# Substitutions in a nanobody directed at Immunity protein 42

The target, Immunity protein 42 from Bacillales, is represented by this sequence: MILYFLEPEVSGGHGEYTIYGTEEIATEGISEKVKYLHYEFEGWLGDDLLESTPAFIISSKLGTELENSDFIDYKLEECLITKSDEFIEMYPDKEIPTFRRFIPLGTIEVEEENFKNWSGYHFCLSPKGELVVTQEALDFLNRFSIDNCFITPLTQE

The starting binder is a nanobody (VHH): QVQLVETGGGLVQPGGSLRLSCTASGFSVSKAHMNWVRQAPGKGLEWLSGIIPIDDLTYYADSVKGRFTISRDNAKNTLYLQMNSLQPDDTAVYFCARFDSGYLLGPGNYWGQGTQVTVSS

In silico complex, binder last:
């Protein structure tokens, strides 16, 4: 069994309206550290899947196709998207599509190029916030732009 | 000087509704990041909902989405939380807050003294 560790494009960071929780990771997933995401773009190379640890966002185009698919092991949440002053100054005419927060619901543990304790879901997070997907999920994502995502194959330990 | 005063708490039966109010002074709610947070007996703070000055965009914790509605009245400088389908788990002290930091226990946030909501038959 081969799974894939994804390191998507980092196009920005958490903006000033992001709400963080105080709850222990052990009682909630790592995604619950961010209660509401504000993603502020500082640049964008064009990918439809982006990250700012521990959060991920996907373009609304990708999100809509995901909702029309048979995949069920994720949540999509609204988030606020803005451009930094530097982005606007450097790229005054560059348009950014709408994005939604993408939250994988599966769990897994990653060690170097191995995995263990895989929940069996297509979209998983490790305790460190590492995004791990199945081949089926990767094939789906490859229908969109993920050109700046690093992909590392993982084998079962 | 920033002040926030919550009102509208009380005793309500399961399935009932309440509307909380938060009257602000010393600043305009229309230009601030305003939030509702609650604390159940013996528990930590739980963020519930926020509203920001950009087109009054509102957002909610999953635990209250669909049941609670945040809103504001700029003429009265007042923030509201409409709470529907209340259950015993919603029993808590409810706080209105202005966040200048996104961390619940972070510096630069301003809080009211809270209003008690008790859901009990």
């Amino acid at each position: 069994m081969i799974l894939y560790f994804l390191e998507p494009e980092v196009s920005g960071g958490h903006g000033e309206y992001t709400i963080y929780g105080t709850e222990e990771i052990a009682t909630e997933g790592i995604s619950e550290k961010v209660k509401y995401l504000h993603y502020e773009f500082e640049g964008w190379l064009g990918d439809d899947l982006l990250e700012s640890t521990p959060a991920f966002i996907i373009s609304s185009k990708l999100g809509t196709e995901l909702e029309n698919s048979d995949f069920i092991d994720y949540k999509l949440e609204e988030c606020l998207i803005t451009k930094s002053d530097e982005f606007i100054e450097m790229y005054p005419d560059k348009e950014i599509p709408t994005f939604r927060r993408f939250i994988p619901l599966g769990t897994i543990e990653v060690e170097e190029e191995n995995f263990k304790n895989w929940s069996g879901y297509h979209f998983c997070l490790s305790p460190k916030g590492e995004l791990v997907v199945t081949q089926e999920a990767l094939d789906f994502l490859n229908r969109f732009s993920i050109d700046n995502c690093f992909i590392t194959p993982l084998t079962q330990e | 000087q920033v002040q926030l005063v919550e009102t509208g708490g009380g005793l309500v039966q399961p399935g009932g509704s309440l509307r909380l109010s938060c009257t602000a002074s010393g600043f305009s709610v229309s230009k601030a990041h305003m939030n509702w947070v609650r604390q159940a007996p013996g528990k930590g703070l739980e963020w519930l909902s926020g509203i920001i000055p950009i087109d009054d965009l509102t957002y909610y914790a999953d635990s209250v989405k669909g049941r609670f509605t945040i809103s504001r009245d700029n003429a009265k400088n007042t923030l509201y939380l409409q709470m529907n389908s209340l259950q015993p788990d919603d029993t808590a002290v409810y706080f209105c807050a202005r966040f200048d930091s996104g961390y619940l226990l972070g510096p630069g946030n301003y809080w009211g003294q809270g209003t008690q909501v008790t859901v009990s038959s």

The site consists mostly of target loops, comprising Glu16 to Tyr20, Thr22, Tyr36 and Glu78, with Glu77 and Leu80 contributed by strands. In the starting complex, the binder's His33 (CDR1) and Ile52 (CDR2) rest on target Tyr17, while His33, Trp47, Tyr59 and Phe99 gather around target Ile19. CDR3 runs alongside target Tyr20 and Thr22.

All structures and effects described here are predictions from a structural model, plausible but unverified by measurement. Numbering is sequential along each chain and follows no antibody scheme, and residues belong to the binder unless assigned to the target. Each mutant is built on, and compared with, the best design so far, called the template.

## Trp33, Ile102 and Val104

Engineered into the template, tryptophan in place of His33, isoleucine in place of Gly102 and valine in place of Leu104 loosen predicted binding. In the template, His33 lies against target Tyr17 and Ile19, Gly102 forms a backbone hydrogen bond with target Tyr20, and Leu104 meets target Thr22. The mutant cannot be placed reliably, so the fate of these contacts is unknown.

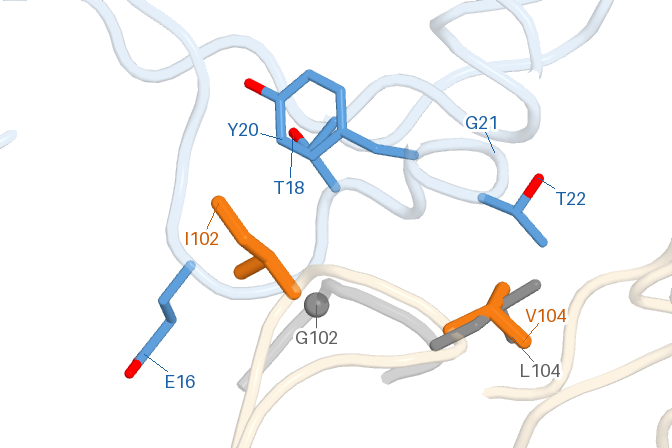
Isoleucine in place of Gly102 and valine in place of Leu104, with old side chains gray, new ones orange, and target residues, including Tyr20 and Thr22, blue. Only one of the repeated predictions is pictured each time, with dashes for its possible hydrogen bonds; the text follows the consensus of the predictions, so the two can differ.

## Trp33, Ser52 and Tyr99

With tryptophan in place of His33, serine in place of Ile52 and tyrosine in place of Phe99, modelled binding strength seems far lower than for the template. All three original residues touch target Tyr17 or Ile19. Serine removes nonpolar surface and tyrosine adds a hydroxyl, either of which might suit this hydrophobic patch poorly, but no dependable complex emerges to distinguish them.

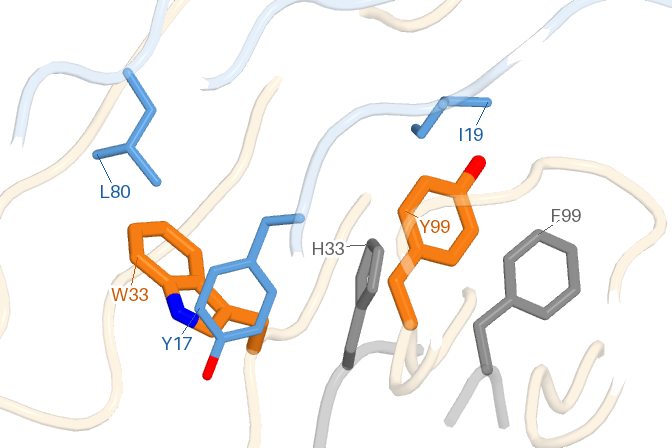
Tryptophan in place of His33 and tyrosine in place of Phe99, with target Tyr17, Ile19 and Leu80.

## Tyr57 and Met104

Predicted affinity for the mutant with tyrosine in place of Leu57 and methionine in place of Leu104 goes up sharply. In CDR2, Leu57 only grazes target Tyr36 and Leu80, whereas tyrosine hydrogen-bonds to the former and packs against the latter. Met104 keeps the contact with target Thr22 and extends to target Gly21, and the unchanged Tyr59 gains a hydrogen bond to the backbone of target Tyr17. Both larger side chains plausibly fill the interface better, though their shares cannot be separated. This mutant becomes the template.

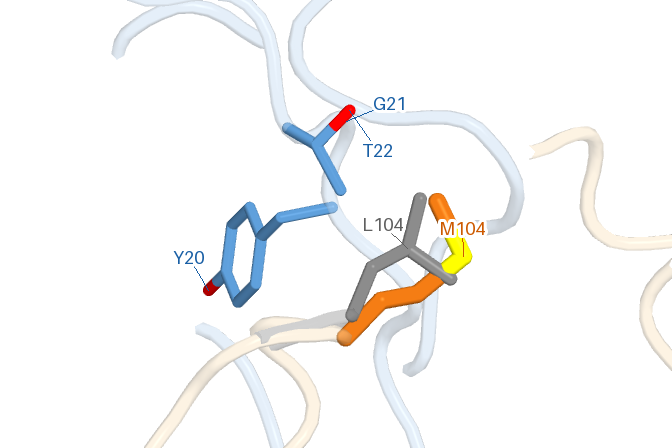
Methionine in place of Leu104, with target Tyr20, Gly21 and Thr22.

## Gly101, Ser103 and Phe104

With glycine in place of Ser101, serine in place of Tyr103 and phenylalanine in place of Met104, computed affinity decreases relative to the template. Tyr103 packs against target Tyr20, which serine scarcely reaches. Phe104 retains target Thr22 but not Gly21, and Gly101 adds only a faint contact with target Glu16. Reduced packing along CDR3 is a likely cause.

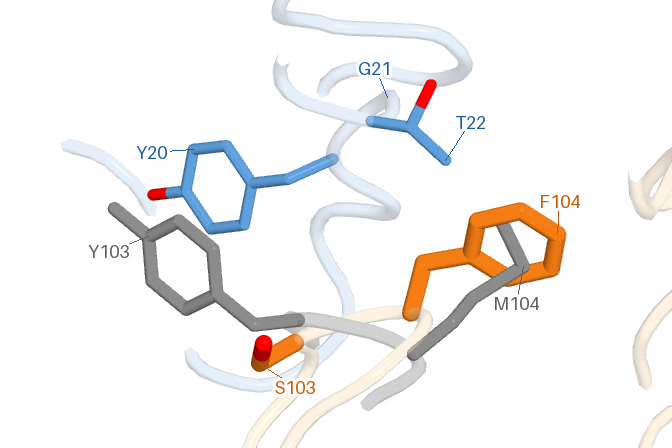
Phenylalanine in place of Met104 and serine in place of Tyr103, with target Tyr20 to Thr22.

## Arg53, Val57 and Thr105

Given arginine in place of Pro53, valine in place of Tyr57 and threonine in place of Leu105, the binder is expected to bind much less readily. In the template, Pro53 touches target Tyr17 and Leu105 touches target Thr22. Valine cannot reproduce the hydrogen bond from Tyr57 to target Tyr36 and may be too short for target Leu80, although the mutant's position on the target is uncertain.

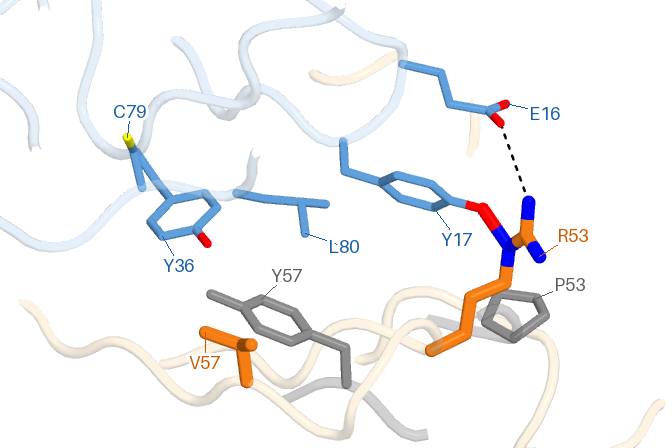
Valine in place of Tyr57 and arginine in place of Pro53, with target Tyr17, Tyr36 and Leu80.

## Ser103 and Ile104

Introduced into the template, serine in place of Tyr103 and isoleucine in place of Met104 weaken predicted binding. Both new residues merely brush target Tyr20, and the packing of position 104 against target Gly21 and Thr22 disappears. The lost aromatic ring and the shorter, branched isoleucine may both contribute.

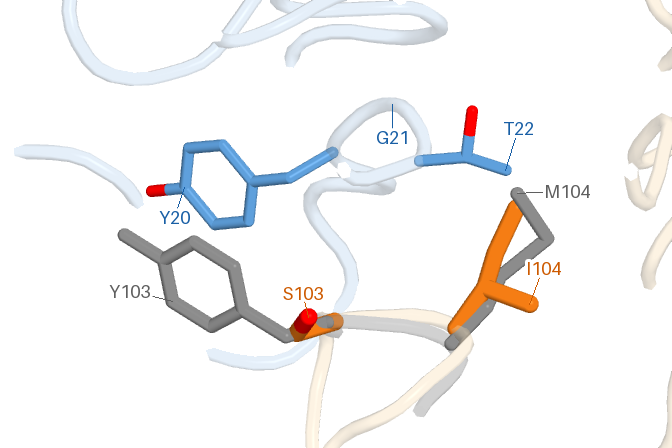
Isoleucine in place of Met104 and serine in place of Tyr103, with target Tyr20 to Thr22.

## Arg59, Trp99 and Asp102

With arginine in place of Tyr59, tryptophan in place of Phe99 and aspartate in place of Gly102, computed binding strength appears far below the template's. Tyr59 ordinarily bonds to the backbone of target Tyr17 and lies against target Ile19 and Tyr36; Phe99 also meets target Ile19. No reliable arrangement is found, but extra charge and bulk here, and at the backbone bond to target Tyr20, may be hard to accommodate.

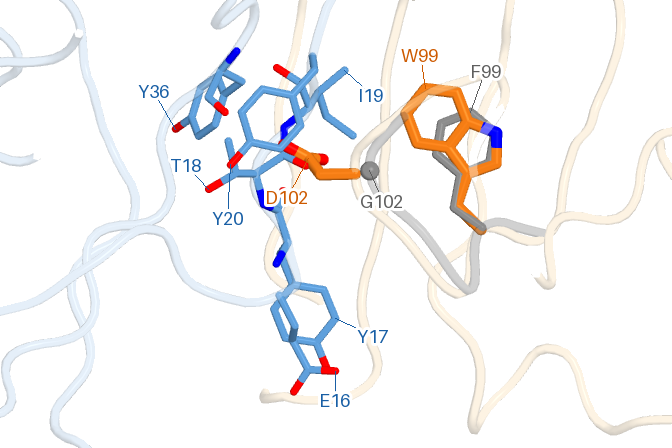
Aspartate in place of Gly102 and tryptophan in place of Phe99, overlaid on the template's pose, with target Ile19 and Tyr20.

## Ser103 and Leu104

Predicted affinity for the mutant with serine in place of Tyr103 and leucine in place of Met104 goes down. Leu104 exchanges packing against target Gly21 and Thr22 for a backbone hydrogen bond with target Tyr20, and framework Asp62 gains a salt bridge to target Lys75. These gains apparently fail to offset the lost packing. Ser103 again hardly contacts target Tyr20, and the decline with three different neighbours at position 104 suggests that the ring of Tyr103 matters.

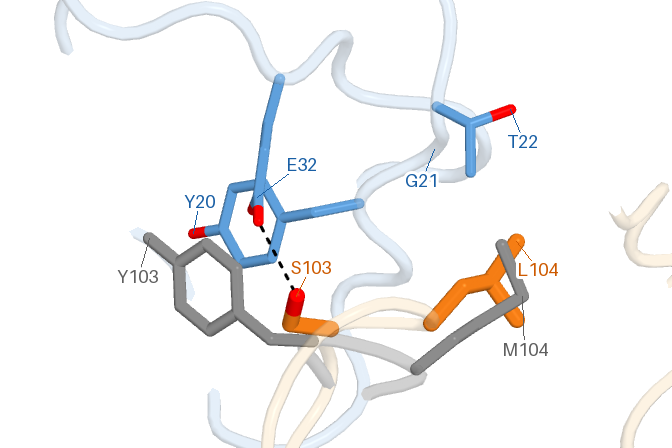
Leucine in place of Met104 and serine in place of Tyr103, with target Tyr20, Gly21 and Thr22.

## Phe54 and Gln57

With phenylalanine in place of Ile54 and glutamine in place of Tyr57, modelled affinity decreases greatly from that of the template. Ile54 only skims target Tyr17, whereas Tyr57 engages target Tyr36 and Leu80. Glutamine can hydrogen-bond but lacks a broad nonpolar face, which may explain the loss; without a trustworthy complex, crowding by Phe54 also remains possible.

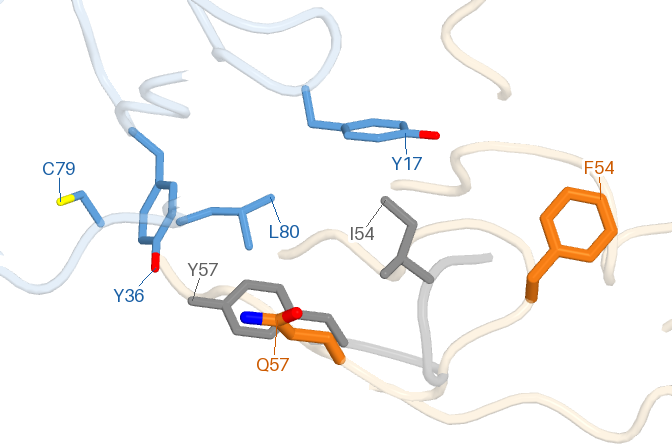
Glutamine in place of Tyr57 and phenylalanine in place of Ile54, overlaid on the template's pose, with target Tyr17, Tyr36 and Leu80.

## Leu33, Tyr52 and Tyr102

Carrying leucine in place of His33, tyrosine in place of Ile52 and tyrosine in place of Gly102, the binder is predicted to bind far less readily. His33 and Ile52 both contact target Tyr17, and Gly102 pairs with the backbone of target Tyr20. The new rings might crowd these close approaches, but the model settles on no clear binding mode.

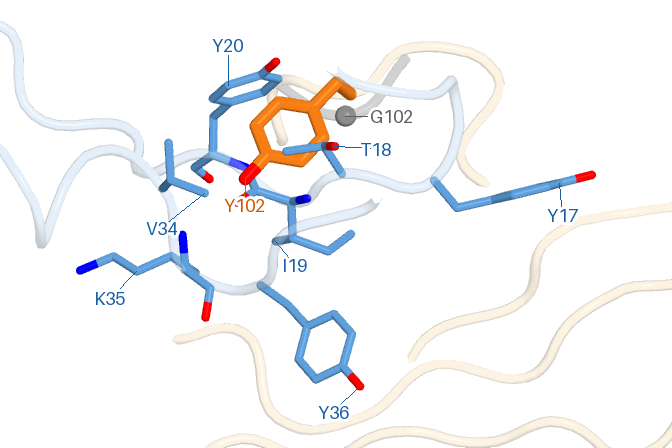
Tyrosine in place of Gly102, overlaid on the template's pose, with target Tyr17 to Tyr20.

## Leu99, His103 and Phe105

Built into the template, leucine in place of Phe99, histidine in place of Tyr103 and phenylalanine in place of Leu105 greatly loosen predicted binding. The original CDR3 residues meet target Ile19, Tyr20 and Thr22, respectively. The new contacts cannot be assigned, though the result suggests that shape matters beyond general hydrophobic or aromatic character.

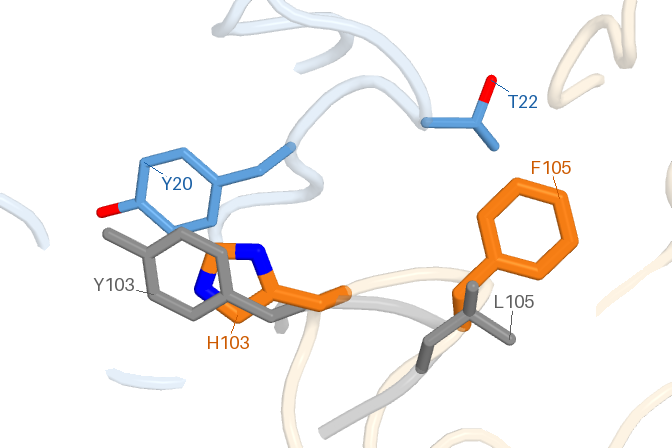
Histidine in place of Tyr103 and phenylalanine in place of Leu105, with target Tyr20 and Thr22.

## Trp33, Phe57 and Leu104

With tryptophan in place of His33, phenylalanine in place of Tyr57 and leucine in place of Met104, modelled binding strength seems higher than for the template. His33 packs only against target Tyr17, while the larger indole spans target Glu16, Tyr17 and Ile19. Phe57 keeps target Leu80 but gives up the hydrogen bond to target Tyr36. Leu104 keeps target Thr22 but not Gly21, and Tyr59 loses contact with target Ile19.

Trp33 is the likeliest source of the gain because its contacts alone expand, although no mutant isolates it. Its earlier appearances in weaker mutants may therefore reflect the accompanying substitutions or the different template. All three substitutions are carried forward as the new template.

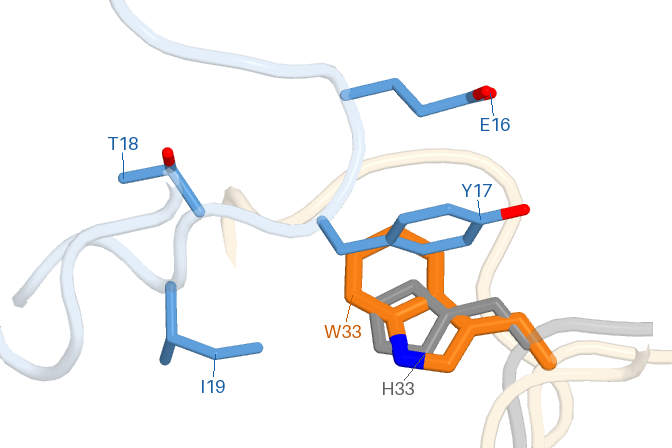
Tryptophan in place of His33, with target Glu16 to Ile19.

## Met57, Gln103 and Lys104

Predicted affinity for the mutant with methionine in place of Phe57, glutamine in place of Tyr103 and lysine in place of Leu104 falls steeply. The replaced residues cover target Leu80, Tyr20 and Thr22, respectively. Exchanging rings for flexible chains and adding a charge probably erodes this packing, though the mutant's geometry is unresolved.

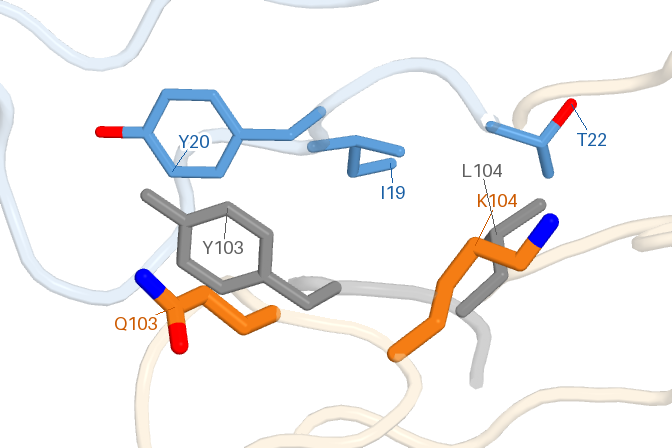
Lysine in place of Leu104 and glutamine in place of Tyr103, with target Ile19, Tyr20 and Thr22.

## Ala30, Phe102 and Ser103

With alanine in place of Ser30, phenylalanine in place of Gly102 and serine in place of Tyr103, computed affinity decreases sharply against the template. Position 30 makes no lasting contact in either form. Phe102 preserves the backbone hydrogen bond and adds packing against target Glu16 and Tyr20, so a large residue can fit here. Ser103, however, has no stable contact with the target, and the new ring apparently cannot make up for the loss of Tyr103.

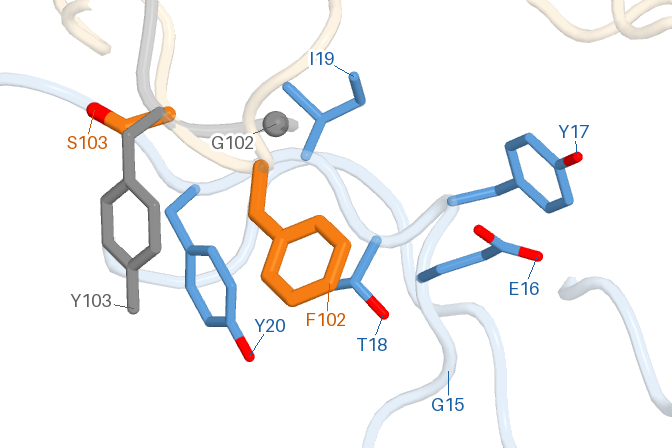
Phenylalanine in place of Gly102 and serine in place of Tyr103, with target Gly15 to Tyr20.

## Asp52 and Val102

Given aspartate in place of Ile52 and valine in place of Gly102, the binder is expected to engage the target much less readily. No convincing complex results. Aspartate would put a charge where isoleucine rests on target Tyr17, and branched valine may strain the backbone that bonds to target Tyr20.

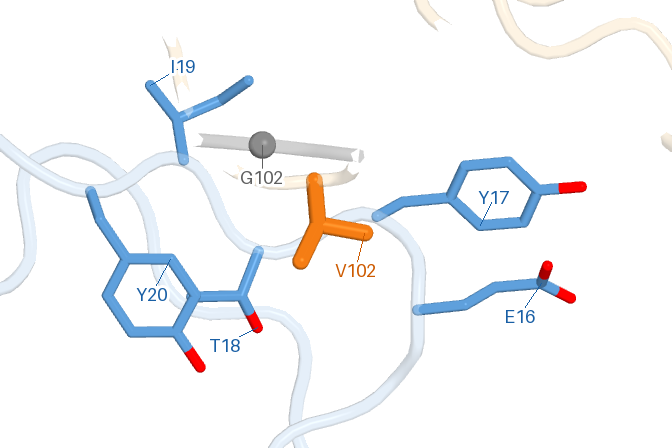
Valine in place of Gly102, overlaid on the template's pose, with target Glu16 to Tyr20.

## Pro35, Asp102 and Val104

Engineered into the template, proline in place of Asn35, aspartate in place of Gly102 and valine in place of Leu104 severely weaken predicted binding. Asn35 makes only marginal contact with target Ile19, but proline could distort the backbone at the end of CDR1. The other substitutions alter the residues facing target Tyr20 and Thr22. The mutant's placement is too uncertain to separate these effects.

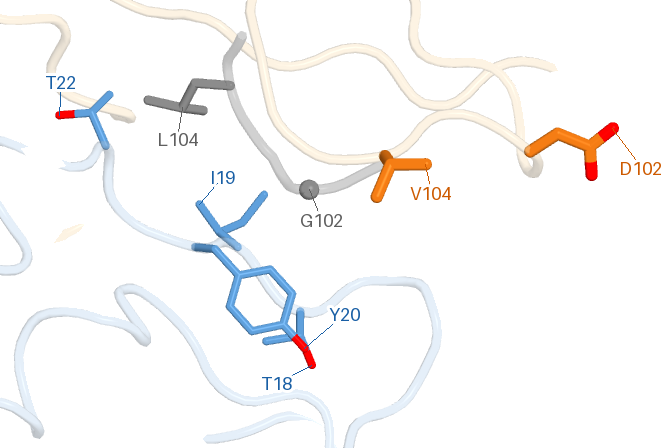
Valine in place of Leu104 and aspartate in place of Gly102, overlaid on the template's pose, with target Tyr20 and Thr22.

## Asn57 and Ser99

With asparagine in place of Phe57 and serine in place of Phe99, modelled binding strength seems far below the template's. The original rings cover target Leu80 and Ile19, respectively. Small polar residues would presumably leave these aliphatic side chains poorly covered, although no firm structure shows this.

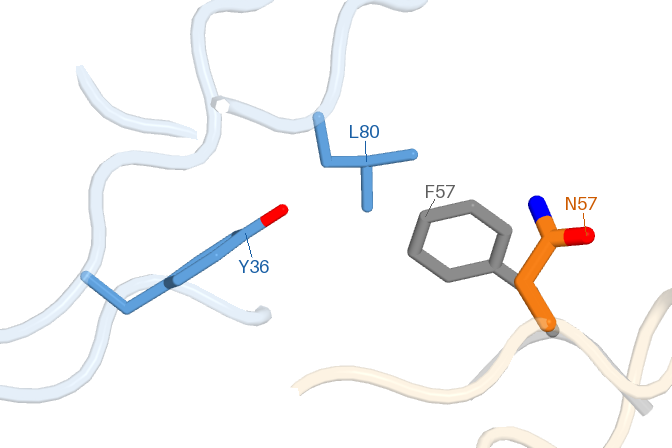
Asparagine in place of Phe57, overlaid on the template's pose, with target Tyr36 and Leu80.

## Tyr33, Val102 and Ser103

Predicted affinity for the mutant with tyrosine in place of Trp33, valine in place of Gly102 and serine in place of Tyr103 goes down greatly. The substitutions shrink the ring over target Glu16, Tyr17 and Ile19 and change both the backbone partner and the packing partner of target Tyr20. Their costs may add up, but the mutant has no well-defined position on the target.

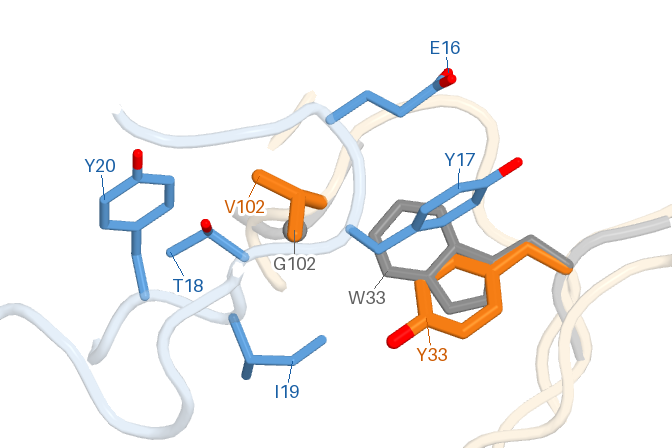
Tyrosine in place of Trp33 and valine in place of Gly102, overlaid on the template's pose, with target Glu16 to Tyr20.

## The final design and the preferences of the site

The best design of the series is the mutant with Trp33, Phe57 and Leu104: QVQLVETGGGLVQPGGSLRLSCTASGFSVSKAWMNWVRQAPGKGLEWLSGIIPIDDFTYYADSVKGRFTISRDNAKNTLYLQMNSLQPDDTAVYFCARFDSGYLLGPGNYWGQGTQVTVSS

It differs from the start only by tryptophan in place of His33 and phenylalanine in place of Leu57, since position 104 has returned to leucine. Its predicted binding is far better than the starting design's, and its interface is modelled with moderate confidence.

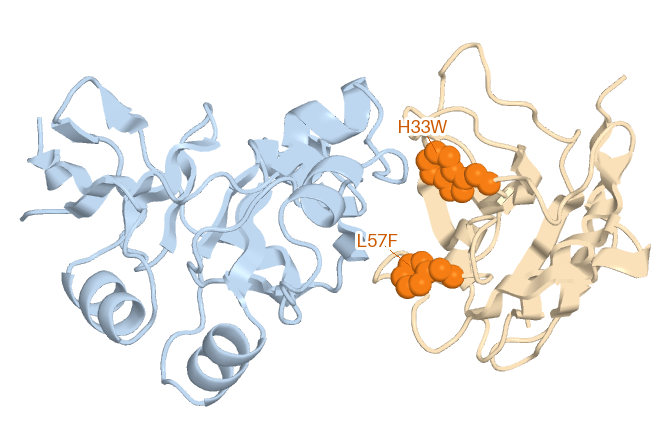
The whole final complex, with the target pale blue, the binder pale orange and the side chains that differ from the start as orange spheres.

The predictions favor aromatic and nonpolar coverage of this site: tryptophan at 33 across target Glu16, Tyr17 and Ile19, and a ring at 57 against target Leu80, where a hydroxyl appears dispensable. They also favor retaining Ile52 on target Tyr17, Phe99 on target Ile19, Tyr59 between target Tyr36 and the backbone of target Tyr17, and Tyr103 on target Tyr20. Leucine or methionine at 104 suits target Thr22. Glycine is the safest choice at 102, which bonds to the backbone of target Tyr20: every mutant replacing it ranks lower, though always alongside other substitutions.

In the framework, Trp47 lies against target Ile19 and Tyr36, Lys65 forms a salt bridge with target Glu78, and Asp62 sits near the like charge of target Glu77. None is varied here, so their importance is untested. Although the substitutions are only tested in groups, the predictions disfavor small or polar replacements for the rings at 57, 99 and 103, and new charges at 52, 59, 102 and 104.